The target is a lipocalin-like protein from Marinigracilibium pacificum, and the binder is a 115-residue nanobody, numbered sequentially along its chain rather than by an antibody scheme.

Target sequence: MLKKSYFLIFACLFVFGLASCGNEEVVNSPLIGTKWIESKMVSENCDDPELNEIDDTGCSDGFCQNLTFTQSTIIHEFVENGQATVDDGPGLPYESDGTYIYADGEKFKYKIEGDKLTIYFDSKSEGDACDEYVVFVAEN

Starting nanobody: QVQLVESGGALVQPGGSLRLSCAASGFKSKFYNVRWYRQAPGKEREWVAGMSYIFGFKSYEDSVKGRFTISRDDARNTVYLQMNSLKPEDTAVYYCNVVDGEEYWGQGTQVTVSS

Folding the sequences together gives this model.
Amino acid sequence: MLKKSYFLIFACLFVFGLASCGNEEVVNSPLIGTKWIESKMVSENCDDPELNEIDDTGCSDGFCQNLTFTQSTIIHEFVENGQATVDDGPGLPYESDGTYIYADGEKFKYKIEGDKLTIYFDSKSEGDACDEYVVFVAEN
Amino acid sequence: QVQLVESGGALVQPGGSLRLSCAASGFKSKFYNVRWYRQAPGKEREWVAGMSYIFGFKSYEDSVKGRFTISRDDARNTVYLQMNSLKPEDTAVYYCNVVDGEEYWGQGTQVTVSS
Repeated sequence: MLKKSYFLIFACLFVFGLASCGNEEVVNSPLIGTKWIESKMVSENCDDPELNEIDDTGCSDGFCQNLTFTQSTIIHEFVENGQATVDDGPGLPYESDGTYIYADGEKFKYKIEGDKLTIYFDSKSEGDACDEYVVFVAEN
Repeated sequence: QVQLVESGGALVQPGGSLRLSCAASGFKSKFYNVRWYRQAPGKEREWVAGMSYIFGFKSYEDSVKGRFTISRDDARNTVYLQMNSLKPEDTAVYYCNVVDGEEYWGQGTQVTVSS
């Protein structure tokens, strides 16, 4: 006649979140902390083929454009003869995923391939008349 | 042939406003950088404002910041400089400048702010 009630609580239920269940890594954007130097602008696959163009002058003879991606903003510089024209604003707020940069209520397809960043400003897959994009090279 | 034609320069009282226009033609693409420069009598030409085709970034010289706004109308292929709260120091010939692998200049438009 011994009645002992033991509530066995499953201990894994109360290990207070030490289970890294589904390691929810904050996917660091590959853009954060990076700086890019304009290399070329390309218009291709245009509905009007006469508009196809490659401008690969980039920073030739001291005129170019640079982008810096902070955690939350895109900072832009014009560079003329080695002198940056300082952006007078706090930069452009942005978010990104593995496919798009989201800024100013718009989205821009991008890709990083080695030391190159490509940003699409027009895309035929999104209904534009051309694929128009800028290729940047990583600083360093 | 690329052409840039500025307009909208006038005589205006201090505190007044003007809108300058730069009609651009002969470009193959709408992807070009636009800058405004000015030159006062006896002075070197100085940069005033710029607009990049990359994300539409805009930048301004410190003395015009908050008073001047650069913009563009792609349908009309025209760039604007809205100038508010004009001061006598803003008196100059204003030039539109476009860079698209090469550099192009307009002929200028005179802005005079009488003191």

All structures and binding changes described here are computational predictions, not experimental observations.

The starting design lays its CDR2 against the target's strands. Binder I54, F55 and F57 meet a largely hydrophobic patch that includes target L67, I74, L92, F108 and I119, while binder S52 and Y53 hydrogen-bond to target Q65 and E38, respectively. CDR1 rests F31 on target M41, F121 and E132, and CDR3 lies by target E53, D55 and F63. Each variant is compared with its parent, the best design up to that point.

## Variant 1: S29N

Relative to the parent, S29N is predicted to bind about the same. The CDR1 serine only grazes target M41, S43, E53 and E132, and asparagine makes no lasting contact. Little seems to be at stake in this exchange of small polar residues, and the parent stays.

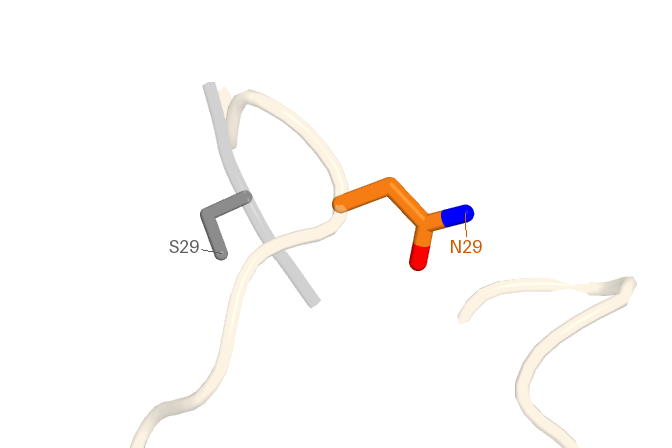
S29N with the old binder overlaid on the new pose, the old side chain gray and the new orange; target residues would be blue, but none is close enough to draw. Throughout, dashed lines are the polar contacts of just the one model drawn; the discussion ignores those that don't recur across predictions.

## Variant 2: S52Q

The swap S52Q hurts predicted binding. In CDR2, serine hydrogen-bonds to target Q65 and sits against F78. Glutamine gives up both contacts and lies on target H76 instead. Although still polar, it may be too long to make the same bond. Serine is kept.

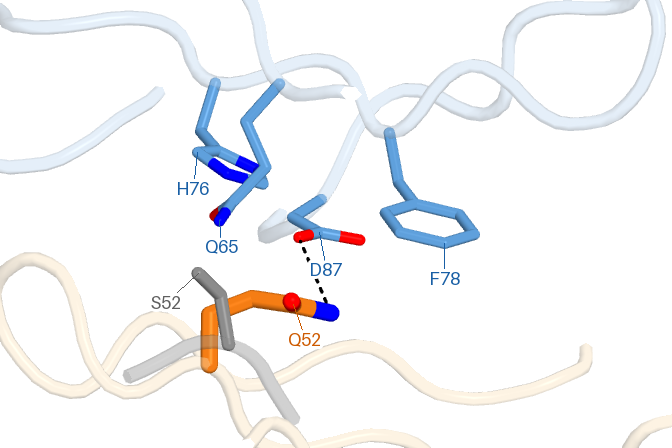
S52Q with target Q65, H76, F78 and D87.

## Variant 3: S52L

With S52L, affinity is expected to fall sharply. Leucine touches target Q65 and H76, but its side chain cannot hydrogen-bond. Nearby, binder I54 loses target Q65, and target F121 trades binder F55 for I54. Together with S52Q, this suggests a tight site suited to a small hydrogen-bonding residue. The parent stays.

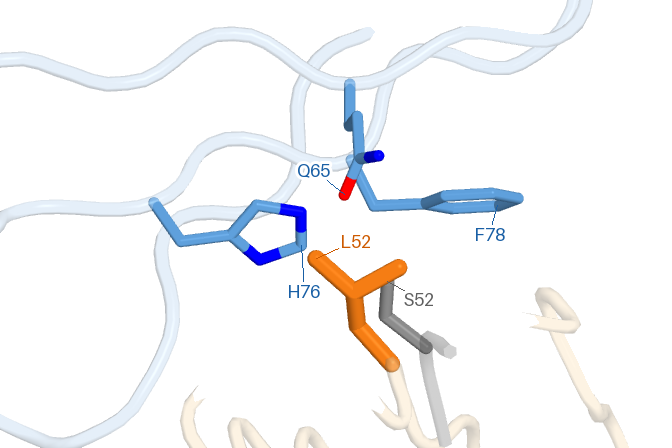
S52L with target Q65, H76 and F78.

## Variant 4: D100S

For D100S, modelled binding is steady. The CDR3 aspartate sits close to the like charges of target E53 and D55. Serine removes that repulsion but makes no stable contact of its own. Taking the charge away is apparently not enough here, and the swap is not carried forward.

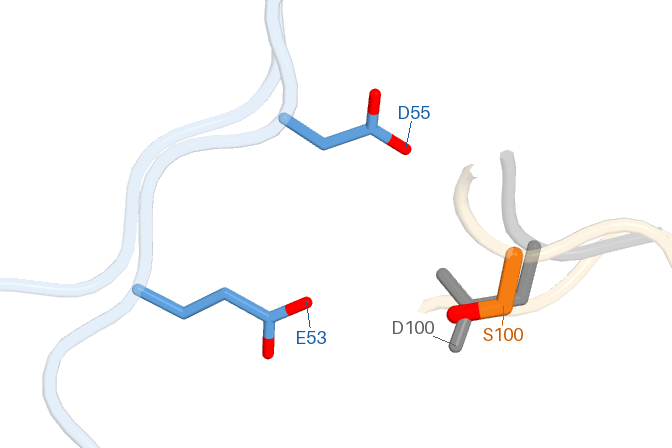
D100S with target E53 and D55.

## Variant 5: F55I

If the binder takes F55I, the complex is expected to form much less readily. The CDR2 phenylalanine reaches target I74, L92, I101, F108, I119 and F121, whereas isoleucine retains only F108 and I119. Both are hydrophobic, so the likely difference is the ring's size and shape, which fill this pocket more completely. Phenylalanine stays.

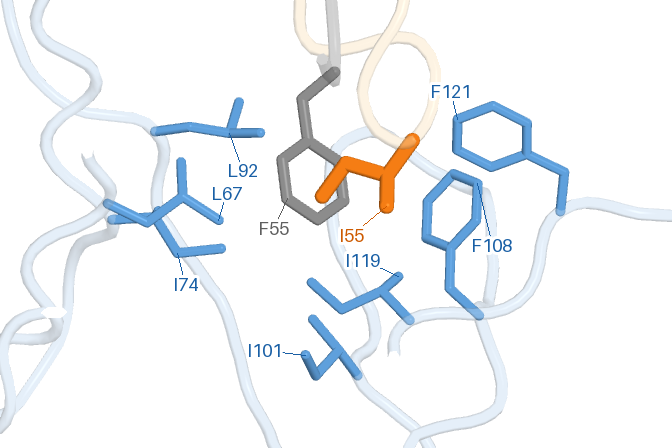
F55I with target L67, I74, L92, I101, F108, I119 and F121.

## Variant 6: F31R and V99R

Compared with the parent, F31R with V99R is predicted to bind better. In CDR1, R31 preserves the phenylalanine's contacts with target M41, F121 and E132 and adds a salt bridge to E132. In CDR3, R99 keeps the valine's contact with target F63 and adds a salt bridge to D61.

Arginine plausibly suits both sites because its long stem can pack while its charged tip reaches an acid. Neither swap is tested alone, so the gain cannot be assigned to either one. Both enter the new parent.

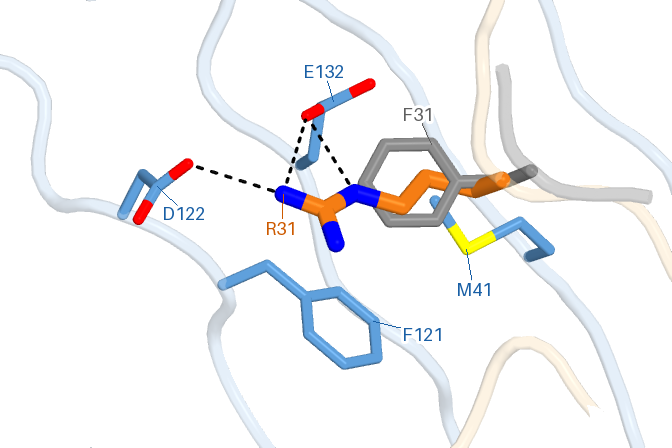
F31R with target M41, F121, D122 and E132.

## Variant 7: G101K

The swap G101K neither helps nor hurts computed binding. The CDR3 glycine hydrogen-bonds to target D55 through its backbone. Lysine loses that bond and only brushes target E53, I54, D55 and T57, forming no salt bridge. Merely placing a positive charge near acids seems insufficient, and glycine is retained.

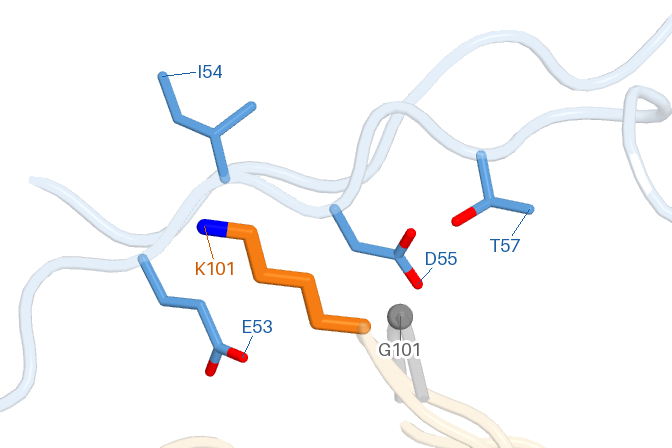
G101K with target E53, I54, D55 and T57.

## Variant 8: E103Q

With E103Q, affinity is predicted to increase. This CDR3 glutamate, near target E80 in the starting design, has no consistent contact in the current parent. Glutamine hydrogen-bonds to target D61, something its amide can do without repelling the acid. Other contacts shift too: target Q65 now bonds to binder Y53 instead of N33. The new bond and the loss of a negative charge may both contribute, and Q103 joins the parent.

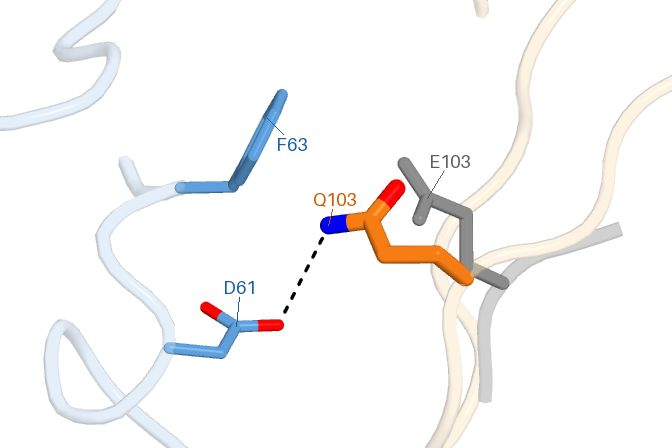
E103Q with target D61 and F63.

## Variant 9: N33H and Y53S

For N33H with Y53S, predicted binding is far lower. In CDR1, N33 rests on target F78, while histidine instead hydrogen-bonds to E38 and Q65 and touches F63. In CDR2, Y53 bonds to target E38 and Q65 and covers M41, F121 and V134; serine keeps only Q65 and M41. Binder R31 also loses its salt bridge to target E132.

The histidine's new bonds may be a poor exchange for the tyrosine's packing, but either swap could be responsible. Neither is kept.

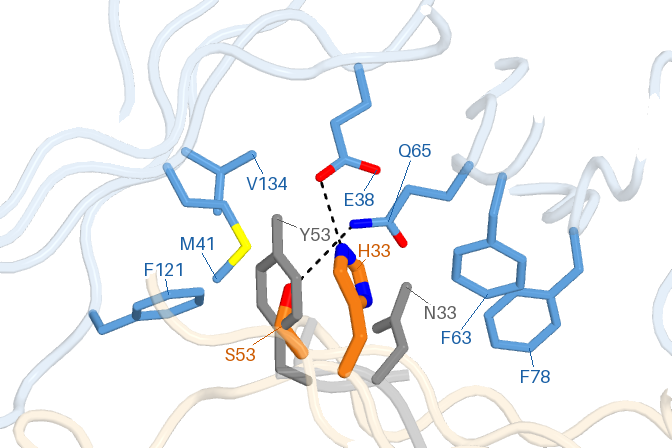
N33H and Y53S with target E38, M41, F63, Q65, F78, F121 and V134.

## Variant 10: D100K

If the binder takes D100K, the complex is predicted to form more readily. Aspartate faces the negative charges of target E53 and D55, whereas lysine makes a salt bridge with E53 and lies against D55. Since serine made no difference here in an earlier parent, the gain probably comes from adding an attraction as well as removing a repulsion. K100 is carried forward.

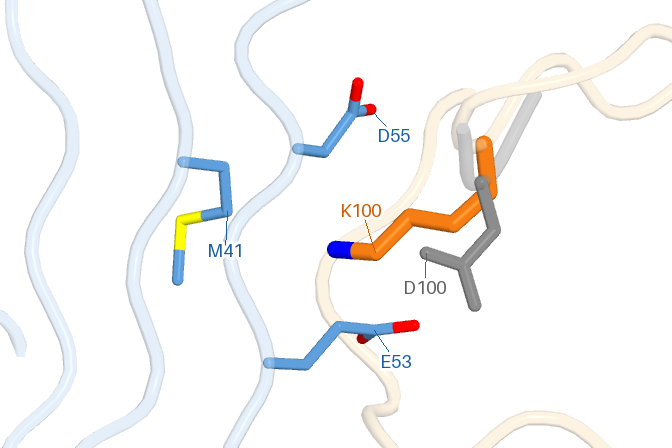
D100K with target M41, E53 and D55.

## Variant 11: R35L

Relative to the parent, R35L is expected to bind about as well. The CDR1 arginine, which began in a salt bridge with target E80, now hydrogen-bonds to the backbone of target C64 and V79. Leucine exchanges those bonds for contact with target F63, and binder K100 gains a salt bridge to target D55. These gains may offset the losses. The parent stays.

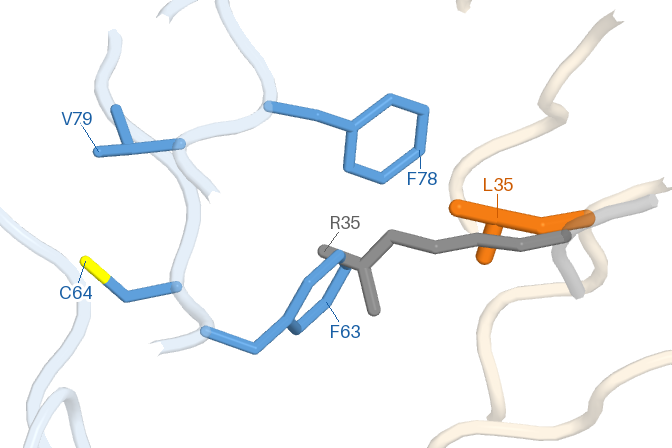
R35L with target F63, C64, F78 and V79.

## Variant 12: S59F

The swap S59F hurts modelled binding. The CDR2 serine touches target F78, and phenylalanine extends this to H76, V86 and D87. However, binder W47 loses target T85 and binder S52 loses target F78. The ring may win its contacts by crowding out its neighbours, so serine is kept.

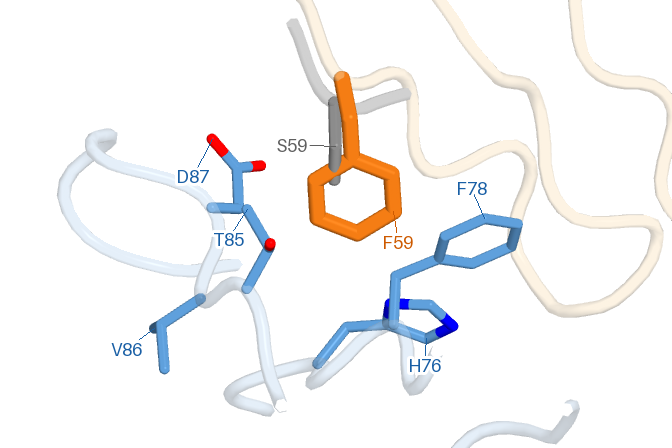
S59F with target H76, F78, T85, V86 and D87.

## Variant 13: I54S

With I54S, predicted affinity drops steeply. The CDR2 isoleucine nestles against target Q65, V134 and F136, while serine offers only a hydrogen bond to Q65. Salt bridges appear elsewhere, from binder R31 to target D122 and binder R35 to target E80, but they apparently cannot replace the hydrophobic packing. Isoleucine stays.

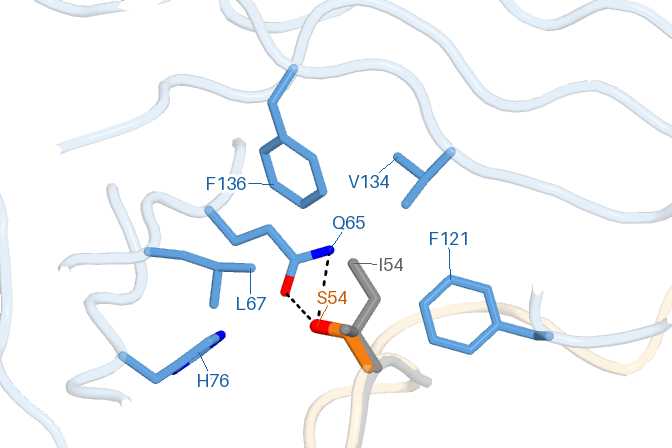
I54S with target Q65, L67, H76, F121, V134 and F136.

## Variant 14: F57M

For F57M, computed binding is about level. The CDR2 phenylalanine lies on target I74, H76 and L92. Methionine holds the last two, and binder K65 gains a salt bridge to target D87. A flexible hydrophobic side chain seems adequate here, but with no advantage the parent is unchanged.

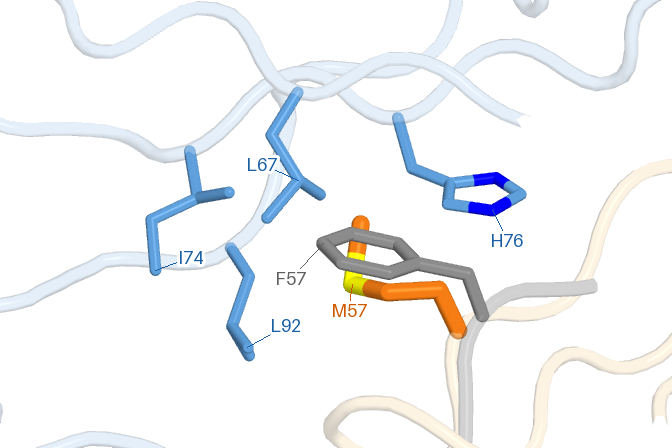
F57M with target L67, I74, H76 and L92.

## Variant 15: R35S

If the binder takes R35S, the complex is expected to form less readily. Serine loses the arginine's bonds to the backbone of target C64 and V79 and finds no replacement. Binder I54, S59 and K100 also shed contacts. Because leucine is tolerated here, the position seems to need a side chain big enough to reach the target more than it needs a charge. Arginine is retained.

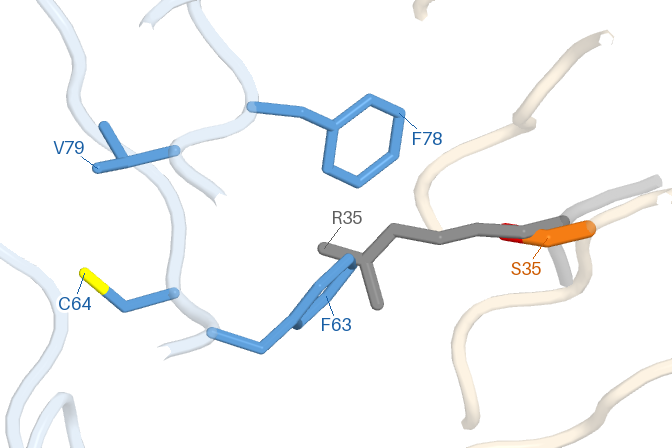
R35S with target F63, C64, F78 and V79.

## The final design

The best design is variant 10, which carries F31R, V99R, E103Q and D100K. It is predicted to bind far better than the starting design, and its interface is modelled with confidence.

Final nanobody: QVQLVESGGALVQPGGSLRLSCAASGFKSKRYNVRWYRQAPGKEREWVAGMSYIFGFKSYEDSVKGRFTISRDDARNTVYLQMNSLKPEDTAVYYCNVRKGEQYWGQGTQVTVSS

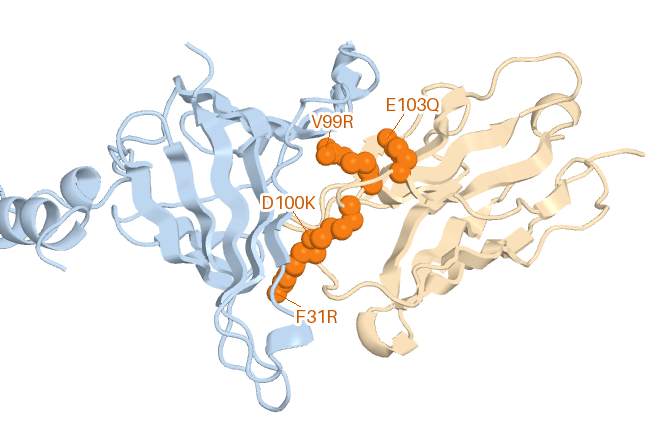
The whole final complex, with the target pale blue, the binder pale orange and the side chains that differ from the start as orange spheres.

## What this target wants

The predictions favor a hydrophobic CDR2 at the heart of the interface: a large ring at binder position 55 for the pocket around target I74, L92 and F108, and a nonpolar residue at 54 against target V134 and F136. Position 57 accepts phenylalanine or methionine. Position 52 does best with serine bonded to target Q65, and 59 also prefers to stay small. Y53 and N33 are worth keeping, though they are only tested together.

Around this core, the predictions favor side chains that pair with the target's acids: binder K100 with target E53, and binder R31 and R99, supported only as a pair, with target E132 and D61. Neutral glutamine is preferred to glutamate at 103, and position 35 takes either arginine or leucine.

The changes to avoid are shrinking binder positions 35, 54 or 55 and adding bulk at 52 or 59. Acidic residues at 100 and 103 are best replaced, while a positive charge that finds no partner, as at 101, brings no predicted gain.